Q: What is the target, and where does the binder sit?

A: It is a bacteriophage protein. The binder, a nanobody, is modelled against an arginine-rich helical stretch and the strand that follows it.

Q: Here is the target sequence: MNVVPITGRRPEEHPKATHLPLCTVLTPELARCLEAVNSATRALRQARIPIEQTSVLDRRLFIREEDSLRLHRHFRKAIRGIRQTTYGMVTVHVVSLLDVDVAWTTPVKEQDQ

And the starting nanobody: QVQLVESGGGLVQAGGSLRLSCAASERTSSIIIMGWFRQAPGKEREFVAAIGRSGRATDYADSVKGRFTISRDNNKNTISLQMNSLKPEDTAVYYCAALVFERTGGEGGIDWHWGQGTQVTVSS

Computed backbone of the complex, before any changes:
């Protein structure tokens, strides 16, 4: 479908919800977000903790379960929160540190596995 | 408060093996990790090995990887360290350790809780 802007009024002005990149409207917030993610990434790599996936929008870095032991050992004094949530057969563990979240998953029946 | 009870230390010739064990008291606090550290005379306590709650995730110091194996007993807060191909450099007091997260008034702290240690001596 061809969309032709016909009027001087922009229809998207009335609805504030858009598919803008998360930080297009909040440039200083984007800079802080990226800086936090990049700084945490460097710190984790220095501790030999590979990063499997990064969600910049959520300030979240995903690591392997086996590397979580290094995370706790090396960053214990920087940790500001620990939480977990179970979704079906998977538990997501989240640790807050260095202005980001670091997360990994485990299977639900850990004692049985 | 977590209590850790170690066993299995001793004297062994280079190239030999020892197996250390450690039992933690029932979960009176949130144990995140159990593991082993060691301290040789005149040196700082150093990390040796760690294992997660499930027994699936393990980590080792580079100096012991391939020679030492940490394991966790099923349904228990008991861990073991199998030490093979021992060297004189492995001589140290070995401490069982548990990394515990405690919430006090909404603020959390993470620190190691220690056993009393067991001496391992590897002779030439």
């Amino acid at each position: 479908m061809n969309v032709v802007p016909i009027t001087g009024r922009r229809p998207e002005e009335h609805p504030k919800a858009t598919h803008l990149p998360l930080c297009t409207v909040l440039t200083p917030e984007l800079a802080r977000c990226l800086e936090a993610v990049n700084s945490a990434t460097r710190a984790l790599r220095q501790a030999r903790i590979p990063i499997e996936q990064t969600s910049v929008l959520d300030r979240r870095l995903f690591i392997r379960e086996e590397d979580s032991l290094r995370l706790h050992r090396h960053f214990r004094k920087a940790i500001r929160g620990i939480r977990q949530t179970t979704y079906g057969m998977v538990t997501v563990h989240v640790v807050s540190l260095l202005d980001v979240d670091v997360a990994w998953t485990t299977p639900v029946k850990e004692q049985d596995q | 408060q977590v209590q850790l009870v170690e066993s299995g230390g001793g004297l062994v010739q280079a190239g030999g093996s020892l197996r250390l064990s450690c039992a933690a008291s029932e979960r009176t606090s949130s144990i995140i990790i159990m593991g082993w550290f060691r301290q040789a005379p005149g040196k700082e306590r150093e990390f040796v090995a760690a294992i997660g709650r499930s027994g699936r995730a393990t980590d080792y110091a580079d100096s012991v990887k391939g020679r030492f194996t940490i394991s966790r007993d099923n349904n228990k807060n008991t861990i073991s360290l199998q030490m093979n191909s021992l060297k004189p450099e492995d001589t140290a007091v070995y401490y069982c350790a548990a990394l515990v997260f405690e919430r006090t008034g909404g603020e959390g702290g993470i620190d190691w809780h220690w056993g009393q240690g067991t001496q391992v001596t590897v002779s030439s």

How are mutants judged?

A: Each is built on and compared with the best design so far, called the reference. All structures and outcomes come from prediction, with no assay behind them. Numbering is sequential along each chain, not by an antibody scheme.

Q: Take Ser54Asn+Arg56Tyr+Thr58Glu+Leu99Gln. In CDR2, Arg56 forms a salt bridge with target Glu65 and leans on target Pro107, while Ser54 and Thr58 only graze the helix. In CDR3, Leu99 rests against target His72. Would predicted binding suffer?

A: Yes, severely, and no reliable pose emerges. Losing both a charge pair and a hydrophobic contact is a plausible cause, but the substitutions cannot be separated.

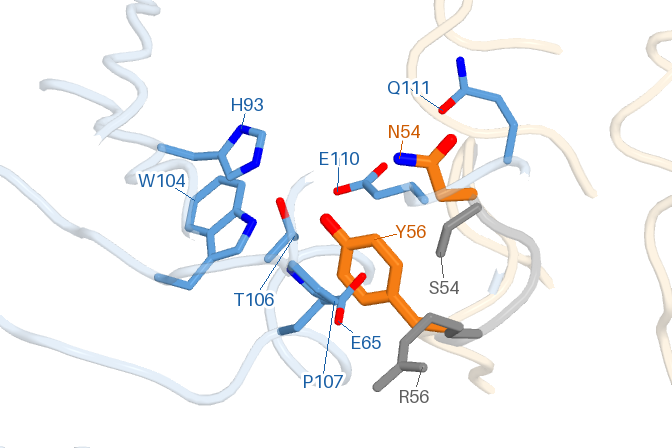
Arg56Tyr and Ser54Asn are laid onto the reference pose near target Glu65 and Pro107, with old side chains gray, new ones orange and target residues blue. Only one of the repeated predictions is pictured each time, with dashes for its possible hydrogen bonds; the discussion ignores those that don't recur across predictions.

Q: Arg56Lys+Asp111Glu keeps the charges that pair with target Glu65 and Arg76, respectively. Is predicted binding impaired?

A: Yes, badly, and the binder cannot be placed with confidence. Charge alone seems insufficient: lysine lacks arginine's broad guanidinium group, and glutamate reaches farther than aspartate.

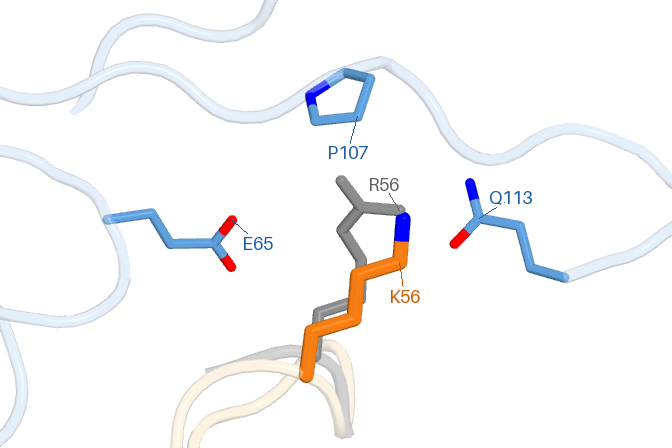
Arg56Lys is shown with target Glu65 and Pro107.

Q: Consider Ile32Phe+Ala57Val+Gly105Asp+Ile110Leu. Ile32 in CDR1 touches target His72, Ala57 meets target Glu65, Glu66 and Leu69, and Ile110 lies against target Arg76, Ile79 and Ile82. Gly105 has no steady partner. Does the modelled complex tighten or loosen?

A: It loosens. Phe32 moves to target Ile82, Val57 keeps its partners, and Leu110 adds target His72 and a backbone hydrogen bond with target Arg76. But binder Asp62 loses its salt bridge to target Arg48, and binder Asp59 its packing against target Arg70, which may outweigh the gains.

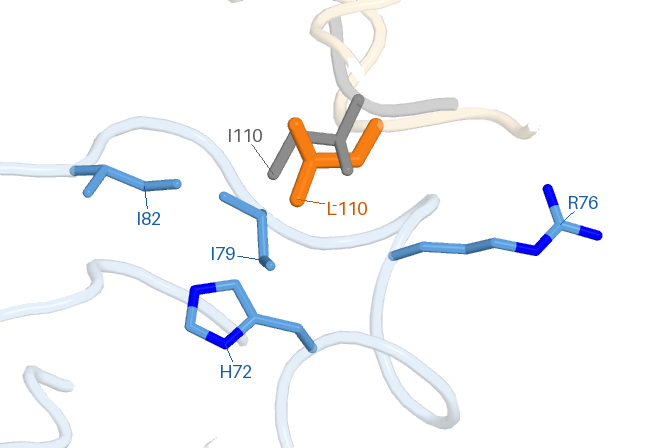
Ile110Leu is shown with target His72, Arg76, Ile79 and Ile82.

Q: Arg56Tyr+Thr58Asn+Leu99Lys+Phe101Leu alters the contacts with target Glu65 and His72, plus Thr58's light touch on the helix and Phe101's on target Ile82. Would binding suffer in the model?

A: Yes, greatly, leaving no trustworthy pose. Besides removing the Arg56 salt bridge, this mutant brings lysine toward an already positive surface, which is probably unfavorable.

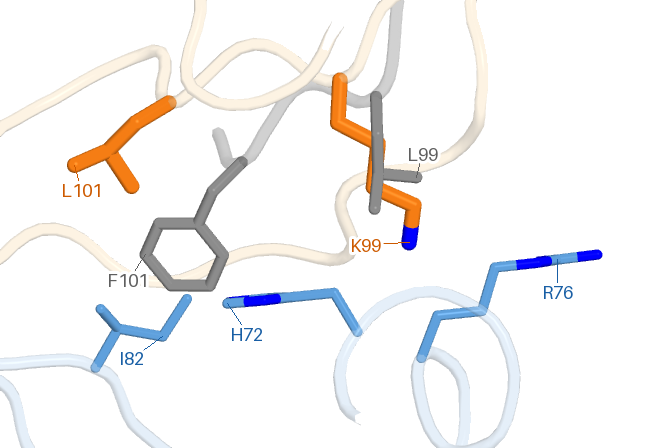
Leu99Lys and Phe101Leu are laid onto the reference pose near target His72, Arg76 and Ile82.

Q: What of Asp59Ala+Leu99Tyr+Asp111Glu+Trp112Asp? Asp59 pairs with target Arg70 and Arg73, Leu99 meets target His72, Asp111 pairs with target Arg76, and Trp112 lies against target Arg73 and Arg76. Is predicted binding impaired?

A: Yes, heavily. The nanobody docks differently, with Ala59 at target Pro107, Tyr99 at target Gly88, Met89 and Val90, and Glu111 and Asp112 without steady partners. Too little probably remains to hold the helix's arginines.

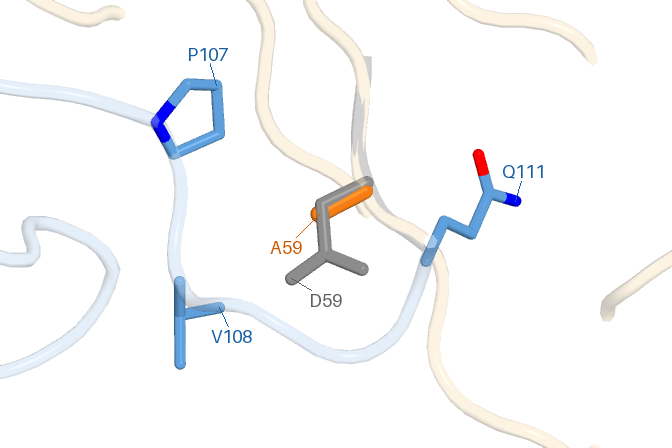
Asp59Ala is shown near target Pro107, Val108 and Gln111, with the old binder laid onto the new pose.

Q: Ile51Trp+Ala57Met+Thr58Phe+Phe101Trp enlarges Ala57, which sits against the helix, Ile51 and Thr58, which skim it, and Phe101, which skims target Ile82. Is the computed complex tighter or looser?

A: Looser, and differently arranged. Met57 meets target Pro107, Trp101 reaches target Arg60, Phe62 and Val94, and Trp51 and Phe58 make no lasting contact. The original fit may not accommodate so much bulk.

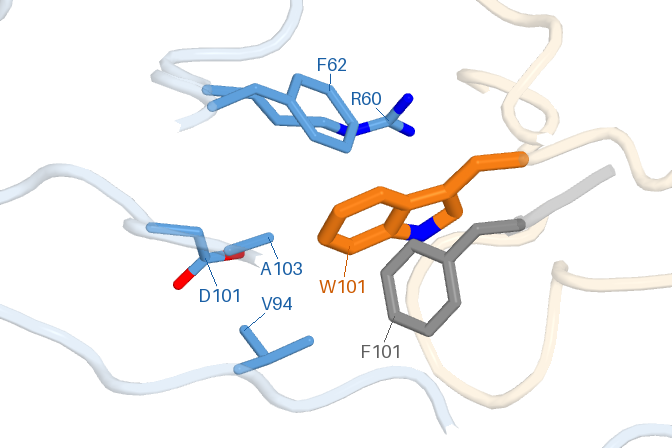
Phe101Trp is shown near target Arg60, Phe62 and Val94, with the old binder laid onto the new pose.

Q: If Leu99Pro alone replaced the side chain against target His72, would predicted binding suffer?

A: Yes, drastically, with no dependable pose. Proline lacks leucine's reach and its backbone NH, so it may both remove the contact and distort the base of CDR3.

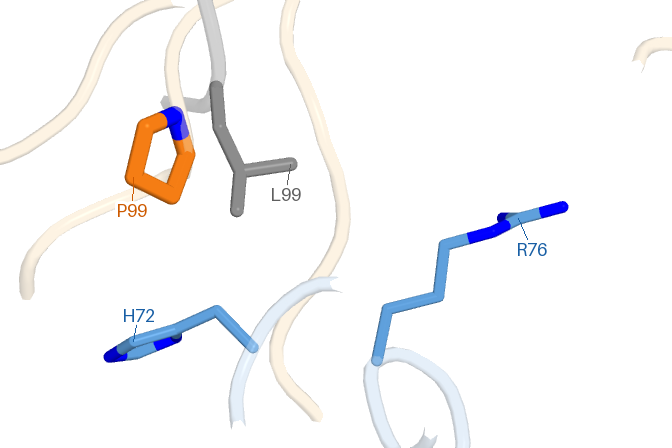
Leu99Pro is shown with target His72 and Arg76.

Q: Ala57Leu+Leu99Val stays hydrophobic where Ala57 meets target Glu65, Glu66 and Leu69, and where Leu99 meets target His72. Is modelled binding impaired?

A: Yes, and the pose shifts. Leu57 keeps its partners, but Val99 hardly reaches target His72. Binder Phe37 and Ile110 gain contacts, while Ile32 leaves target His72, Trp112 leaves target Arg73 and the Asp111 salt bridge breaks. Valine may be too short, or Leu57 too large.

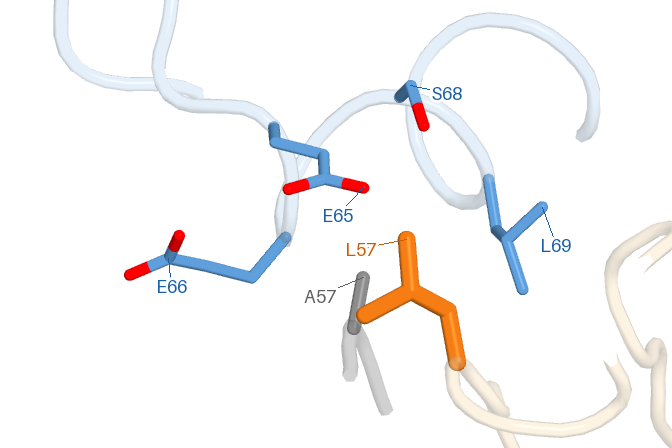
Ala57Leu is shown with target Glu65, Glu66 and Leu69.

Q: Ile110Pro+Asp111Glu changes the residue lying against target Arg76, Ile79 and Ile82, and the acid paired with that arginine. Does the predicted complex tighten or loosen?

A: It loosens. Glu111 preserves the salt bridge and binder Leu99 gains target Arg76, but Pro110 only brushes isoleucine's former partners. In this loop, the thinner packing may be the cost.

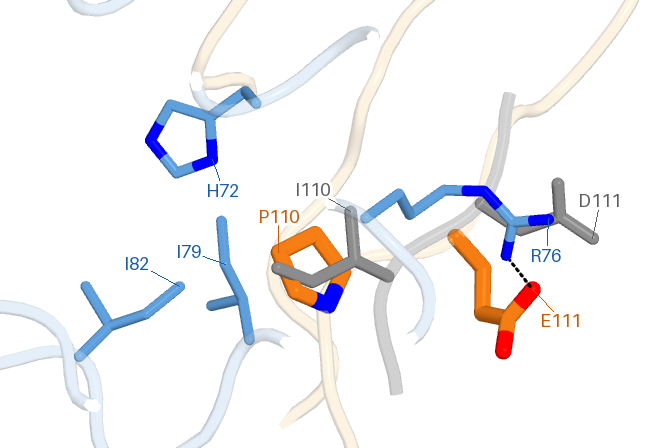
Ile110Pro and Asp111Glu are shown with target Arg76, Ile79 and Ile82.

Q: Phe101Tyr adds a hydroxyl to a ring that just grazes target Ile82. Would predicted binding suffer?

A: No, it would improve, and this mutant becomes the reference. Tyr101 settles against target Ile82, and binder Leu99 also reaches target Arg76. The slightly longer side chain appears to seat CDR3 more snugly.

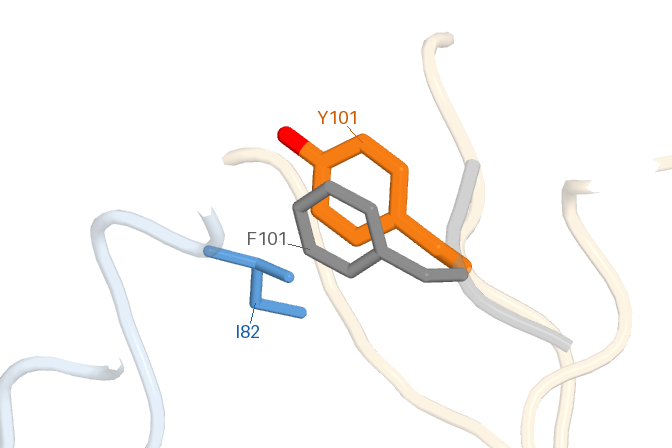
Phe101Tyr is shown with target Ile82.

Q: Take Ile33Leu+Ile51Tyr+Ser54Gly+Leu99Gln. Ile33 contacts target Leu69 and His72, Leu99 contacts target His72 and Arg76, and Ile51 and Ser54 skim the helix. Is computed binding impaired?

A: Yes, sharply, and no credible pose remains. Disturbing both aliphatic residues around target His72 may be responsible, though neither is tested alone here.

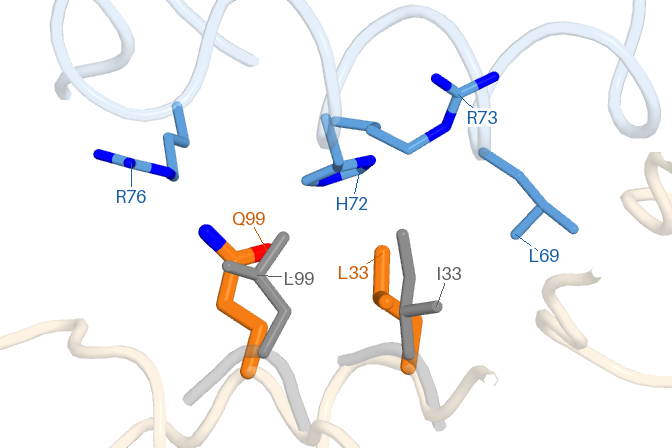
Leu99Gln and Ile33Leu are laid onto the reference pose near target Leu69, His72 and Arg76.

Q: Ala57 now touches target Glu65 and Leu69. Does Ala57Val by itself tighten or loosen the modelled complex?

A: It loosens it. Val57 keeps both contacts and adds target Glu66, so the contacts do not explain the decline.

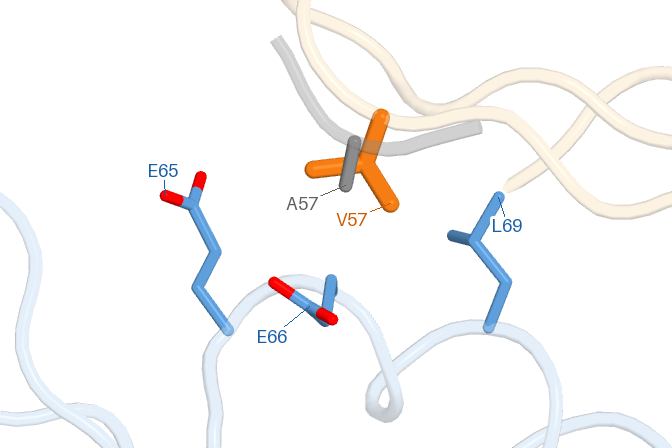
Ala57Val is shown with target Glu65, Glu66 and Leu69.

Q: Consider Ala57Val+Gly108Gln+Gly109Arg+Ile110Pro. Ala57 sits as before, neither glycine has a steady partner, and Ile110 lies against target Arg76, Ile79 and Ile82. Would predicted binding suffer?

A: No, it would improve, and all four substitutions enter the reference. Gln108 makes a backbone-to-backbone hydrogen bond with target Gly81, Arg109 lies along target Arg80 despite their like charges, Pro110 contacts target Arg76 and Ile79, and Val57 adds target Glu66. Binder Tyr101 gains packing with target His72 and Ile79 and a hydrogen bond to the histidine, although Trp112 loses target Arg73.

Replacing glycines and adding proline may stiffen CDR3 in a useful shape. Val57 and Pro110 both appeared in poorer mutants, so context seems to matter, and no single substitution earns the credit.

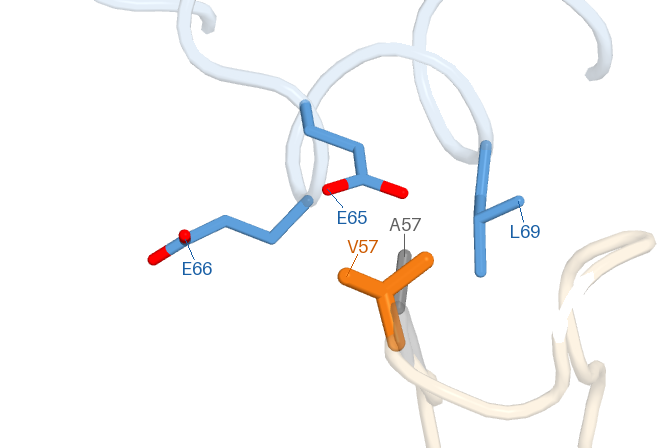
Ala57Val is shown in this combined mutant with target Glu65, Glu66 and Leu69.

Q: In Thr58Met+Tyr101Trp, the outgoing threonine grazes target Leu69, while the tyrosine hydrogen-bonds to target His72 and touches target Ile79 and Ile82. Is predicted binding impaired?

A: Yes, greatly. Met58 still only grazes, and Trp101 retains just target Ile82. Binder Gln108 loses its backbone bond, and binder Lys65 approaches the like-charged target Arg70. A larger ring without the hydroxyl probably unsettles CDR3.

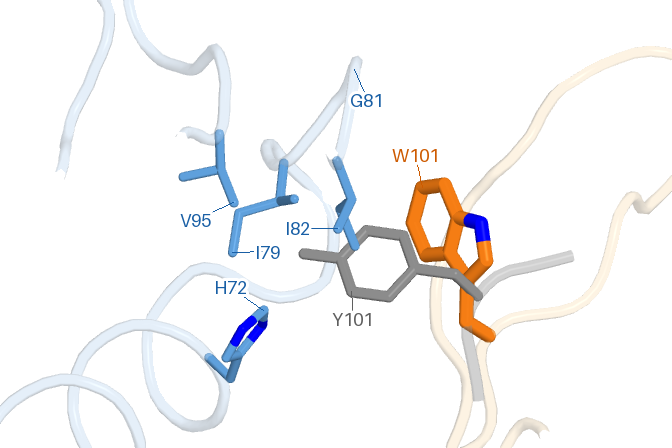
Tyr101Trp is shown with target His72, Ile79, Gly81 and Ile82.

Q: Gly52Ser+Arg56Asn+Leu99Ser+Tyr101Arg replaces a glycine close to target Leu69, the partner of target Glu65, and two residues against target His72. Does the computed complex tighten or loosen?

A: It loosens drastically, with no convincing pose. A salt bridge and much nonpolar surface are removed together, and either loss could contribute.

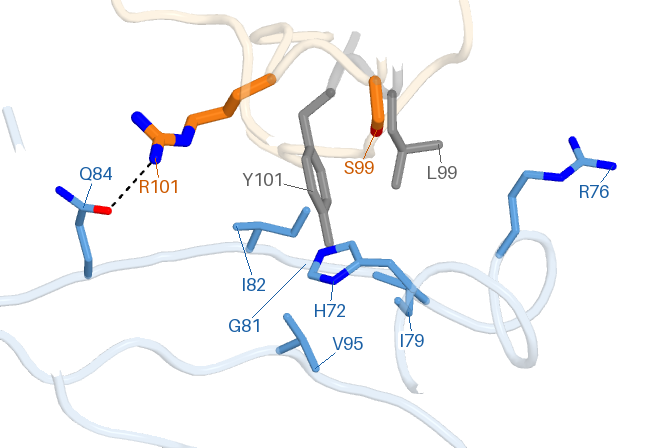
Tyr101Arg and Leu99Ser are shown with target His72, Arg76, Ile79 and Ile82.

Q: What about Ser54Lys+Arg56Gln+Leu99Ser+Glu107Met? Ser54 skims target Glu65, Arg56 pairs with it, Leu99 meets target His72 and Arg76, and Glu107 rests against target Arg80. Would modelled binding suffer?

A: Yes, severely, and the placement becomes unreliable. A nearby lysine does not rescue a mutant lacking Arg56 and Leu99, which suggests that precise side-chain fit matters.

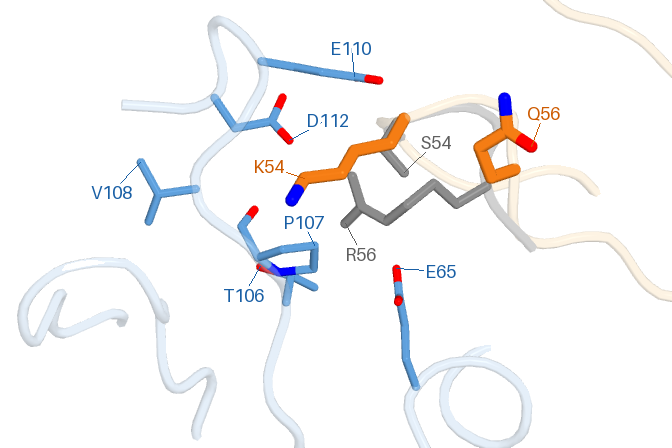
Arg56Gln and Ser54Lys are laid onto the reference pose near target Glu65 and Pro107.

Q: Arg109Val removes a positive side chain lying against target Arg80. Is predicted binding impaired?

A: No, it is about the same, and the reference keeps Arg109. Val109 only brushes target Ile79 and Arg80. Lost packing may offset relieved repulsion, or this side chain may matter little.

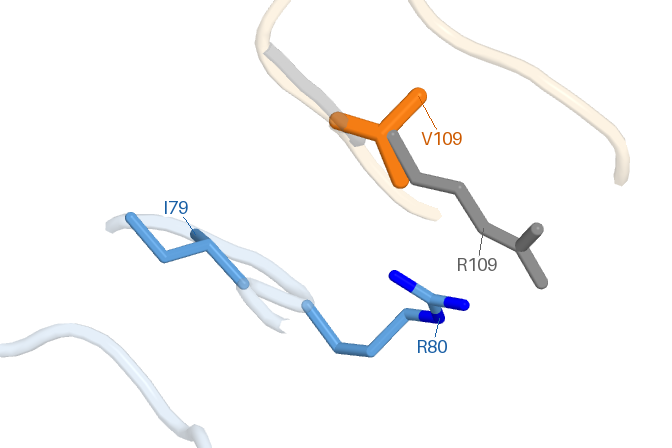
Arg109Val is shown with target Ile79 and Arg80.

Q: In Ala50Val+Asp111Gln, the outgoing CDR2 alanine scarcely reaches target Leu69, and the aspartate forms a salt bridge with target Arg76. Does the modelled complex tighten or loosen?

A: It tightens, and both substitutions join the reference. Val50 fits against target Leu69 and Arg73. Gln111 hydrogen-bonds to target Arg76, as does the backbone of binder Pro110. Valine probably fills a gap while neutral hydrogen bonds stand in for the charge pair, but their separate shares are unknown.

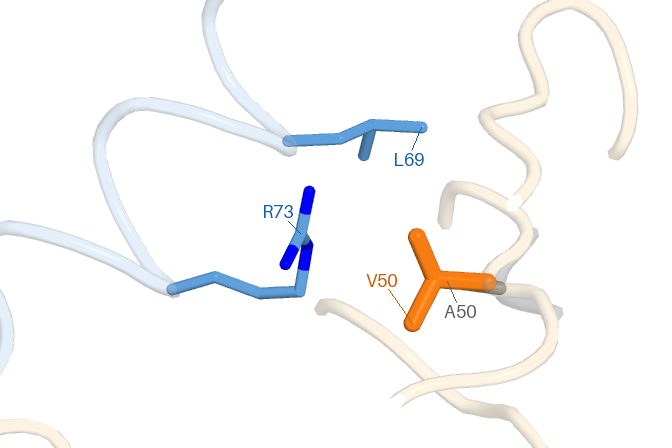
Ala50Val is shown with target Leu69 and Arg73.

Q: Take Gly52Leu+Arg109Lys+Gln111Met+Trp112Phe. Gly52 is close to target Leu69, Arg109 lies along target Arg80, and Gln111 and Trp112 both engage target Arg76. Would predicted binding suffer?

A: Yes, heavily, with no reliable pose. Methionine cannot replace glutamine's hydrogen bond, phenylalanine offers less surface than tryptophan, and leucine may crowd CDR2. Any of these could contribute.

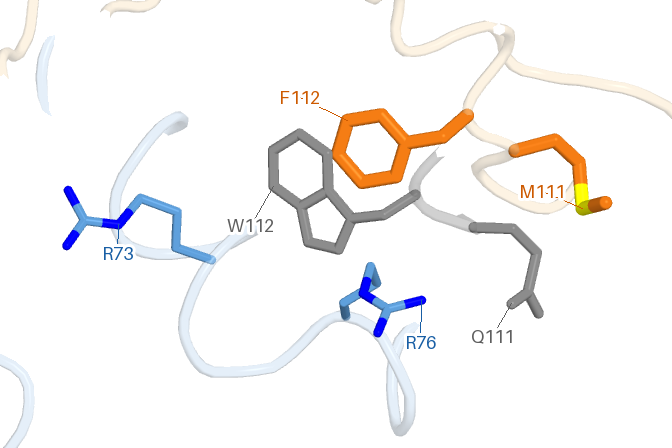
Trp112Phe and Gln111Met are shown with target Arg73 and Arg76.

Q: Which design is best overall?

A: The one carrying Ala50Val+Ala57Val+Phe101Tyr+Gly108Gln+Gly109Arg+Ile110Pro+Asp111Gln. It is predicted to bind far better than the start, with a confidently modelled interface.

Its sequence is: QVQLVESGGGLVQAGGSLRLSCAASERTSSIIIMGWFRQAPGKEREFVAVIGRSGRVTDYADSVKGRFTISRDNNKNTISLQMNSLKPEDTAVYYCAALVYERTGGEQRPQWHWGQGTQVTVSS

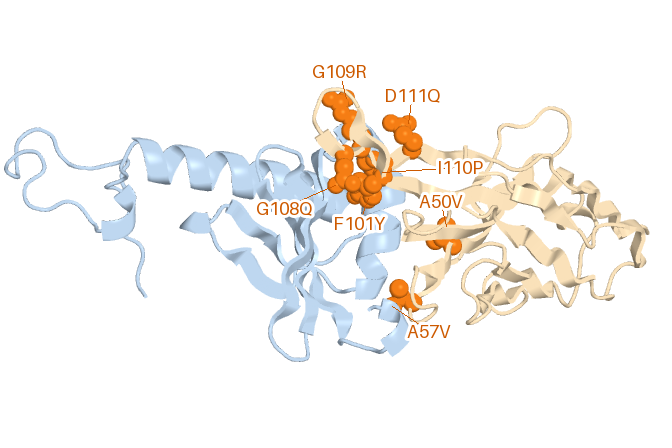
The whole final complex is shown with the target pale blue, the binder pale orange and side chains that differ from the start as orange spheres.

Q: What does this target want from a binder?

A: Along the helix, the predictions favor charge partners around a hydrophobic center. Binder Arg56 pairs with target Glu65, and binder Asp59 with target Arg70 and Arg73. Binder Ile33, Phe47, Val50 and Leu99 cover target Leu69, His72, Arg73 and Arg76. Every mutant replacing Arg56 or Leu99 fares worse, although only Leu99Pro isolates either position.

In CDR3, they favor tyrosine at 101, hydrogen-bonding to target His72 while covering target Ile79 and Ile82, and a less flexible loop whose backbone meets target Gly81. Target Arg76 suits the binder's Pro110, Gln111 and Trp112 together and need not have an acidic partner. Binder position 109 accepts arginine or valine.

They argue against proline at 99, and less directly against polar residues there, tryptophan at 101 and heavy bulk in CDR2. Valine at 57 is unfavorable alone and appears in an improved design only alongside the reshaped CDR3.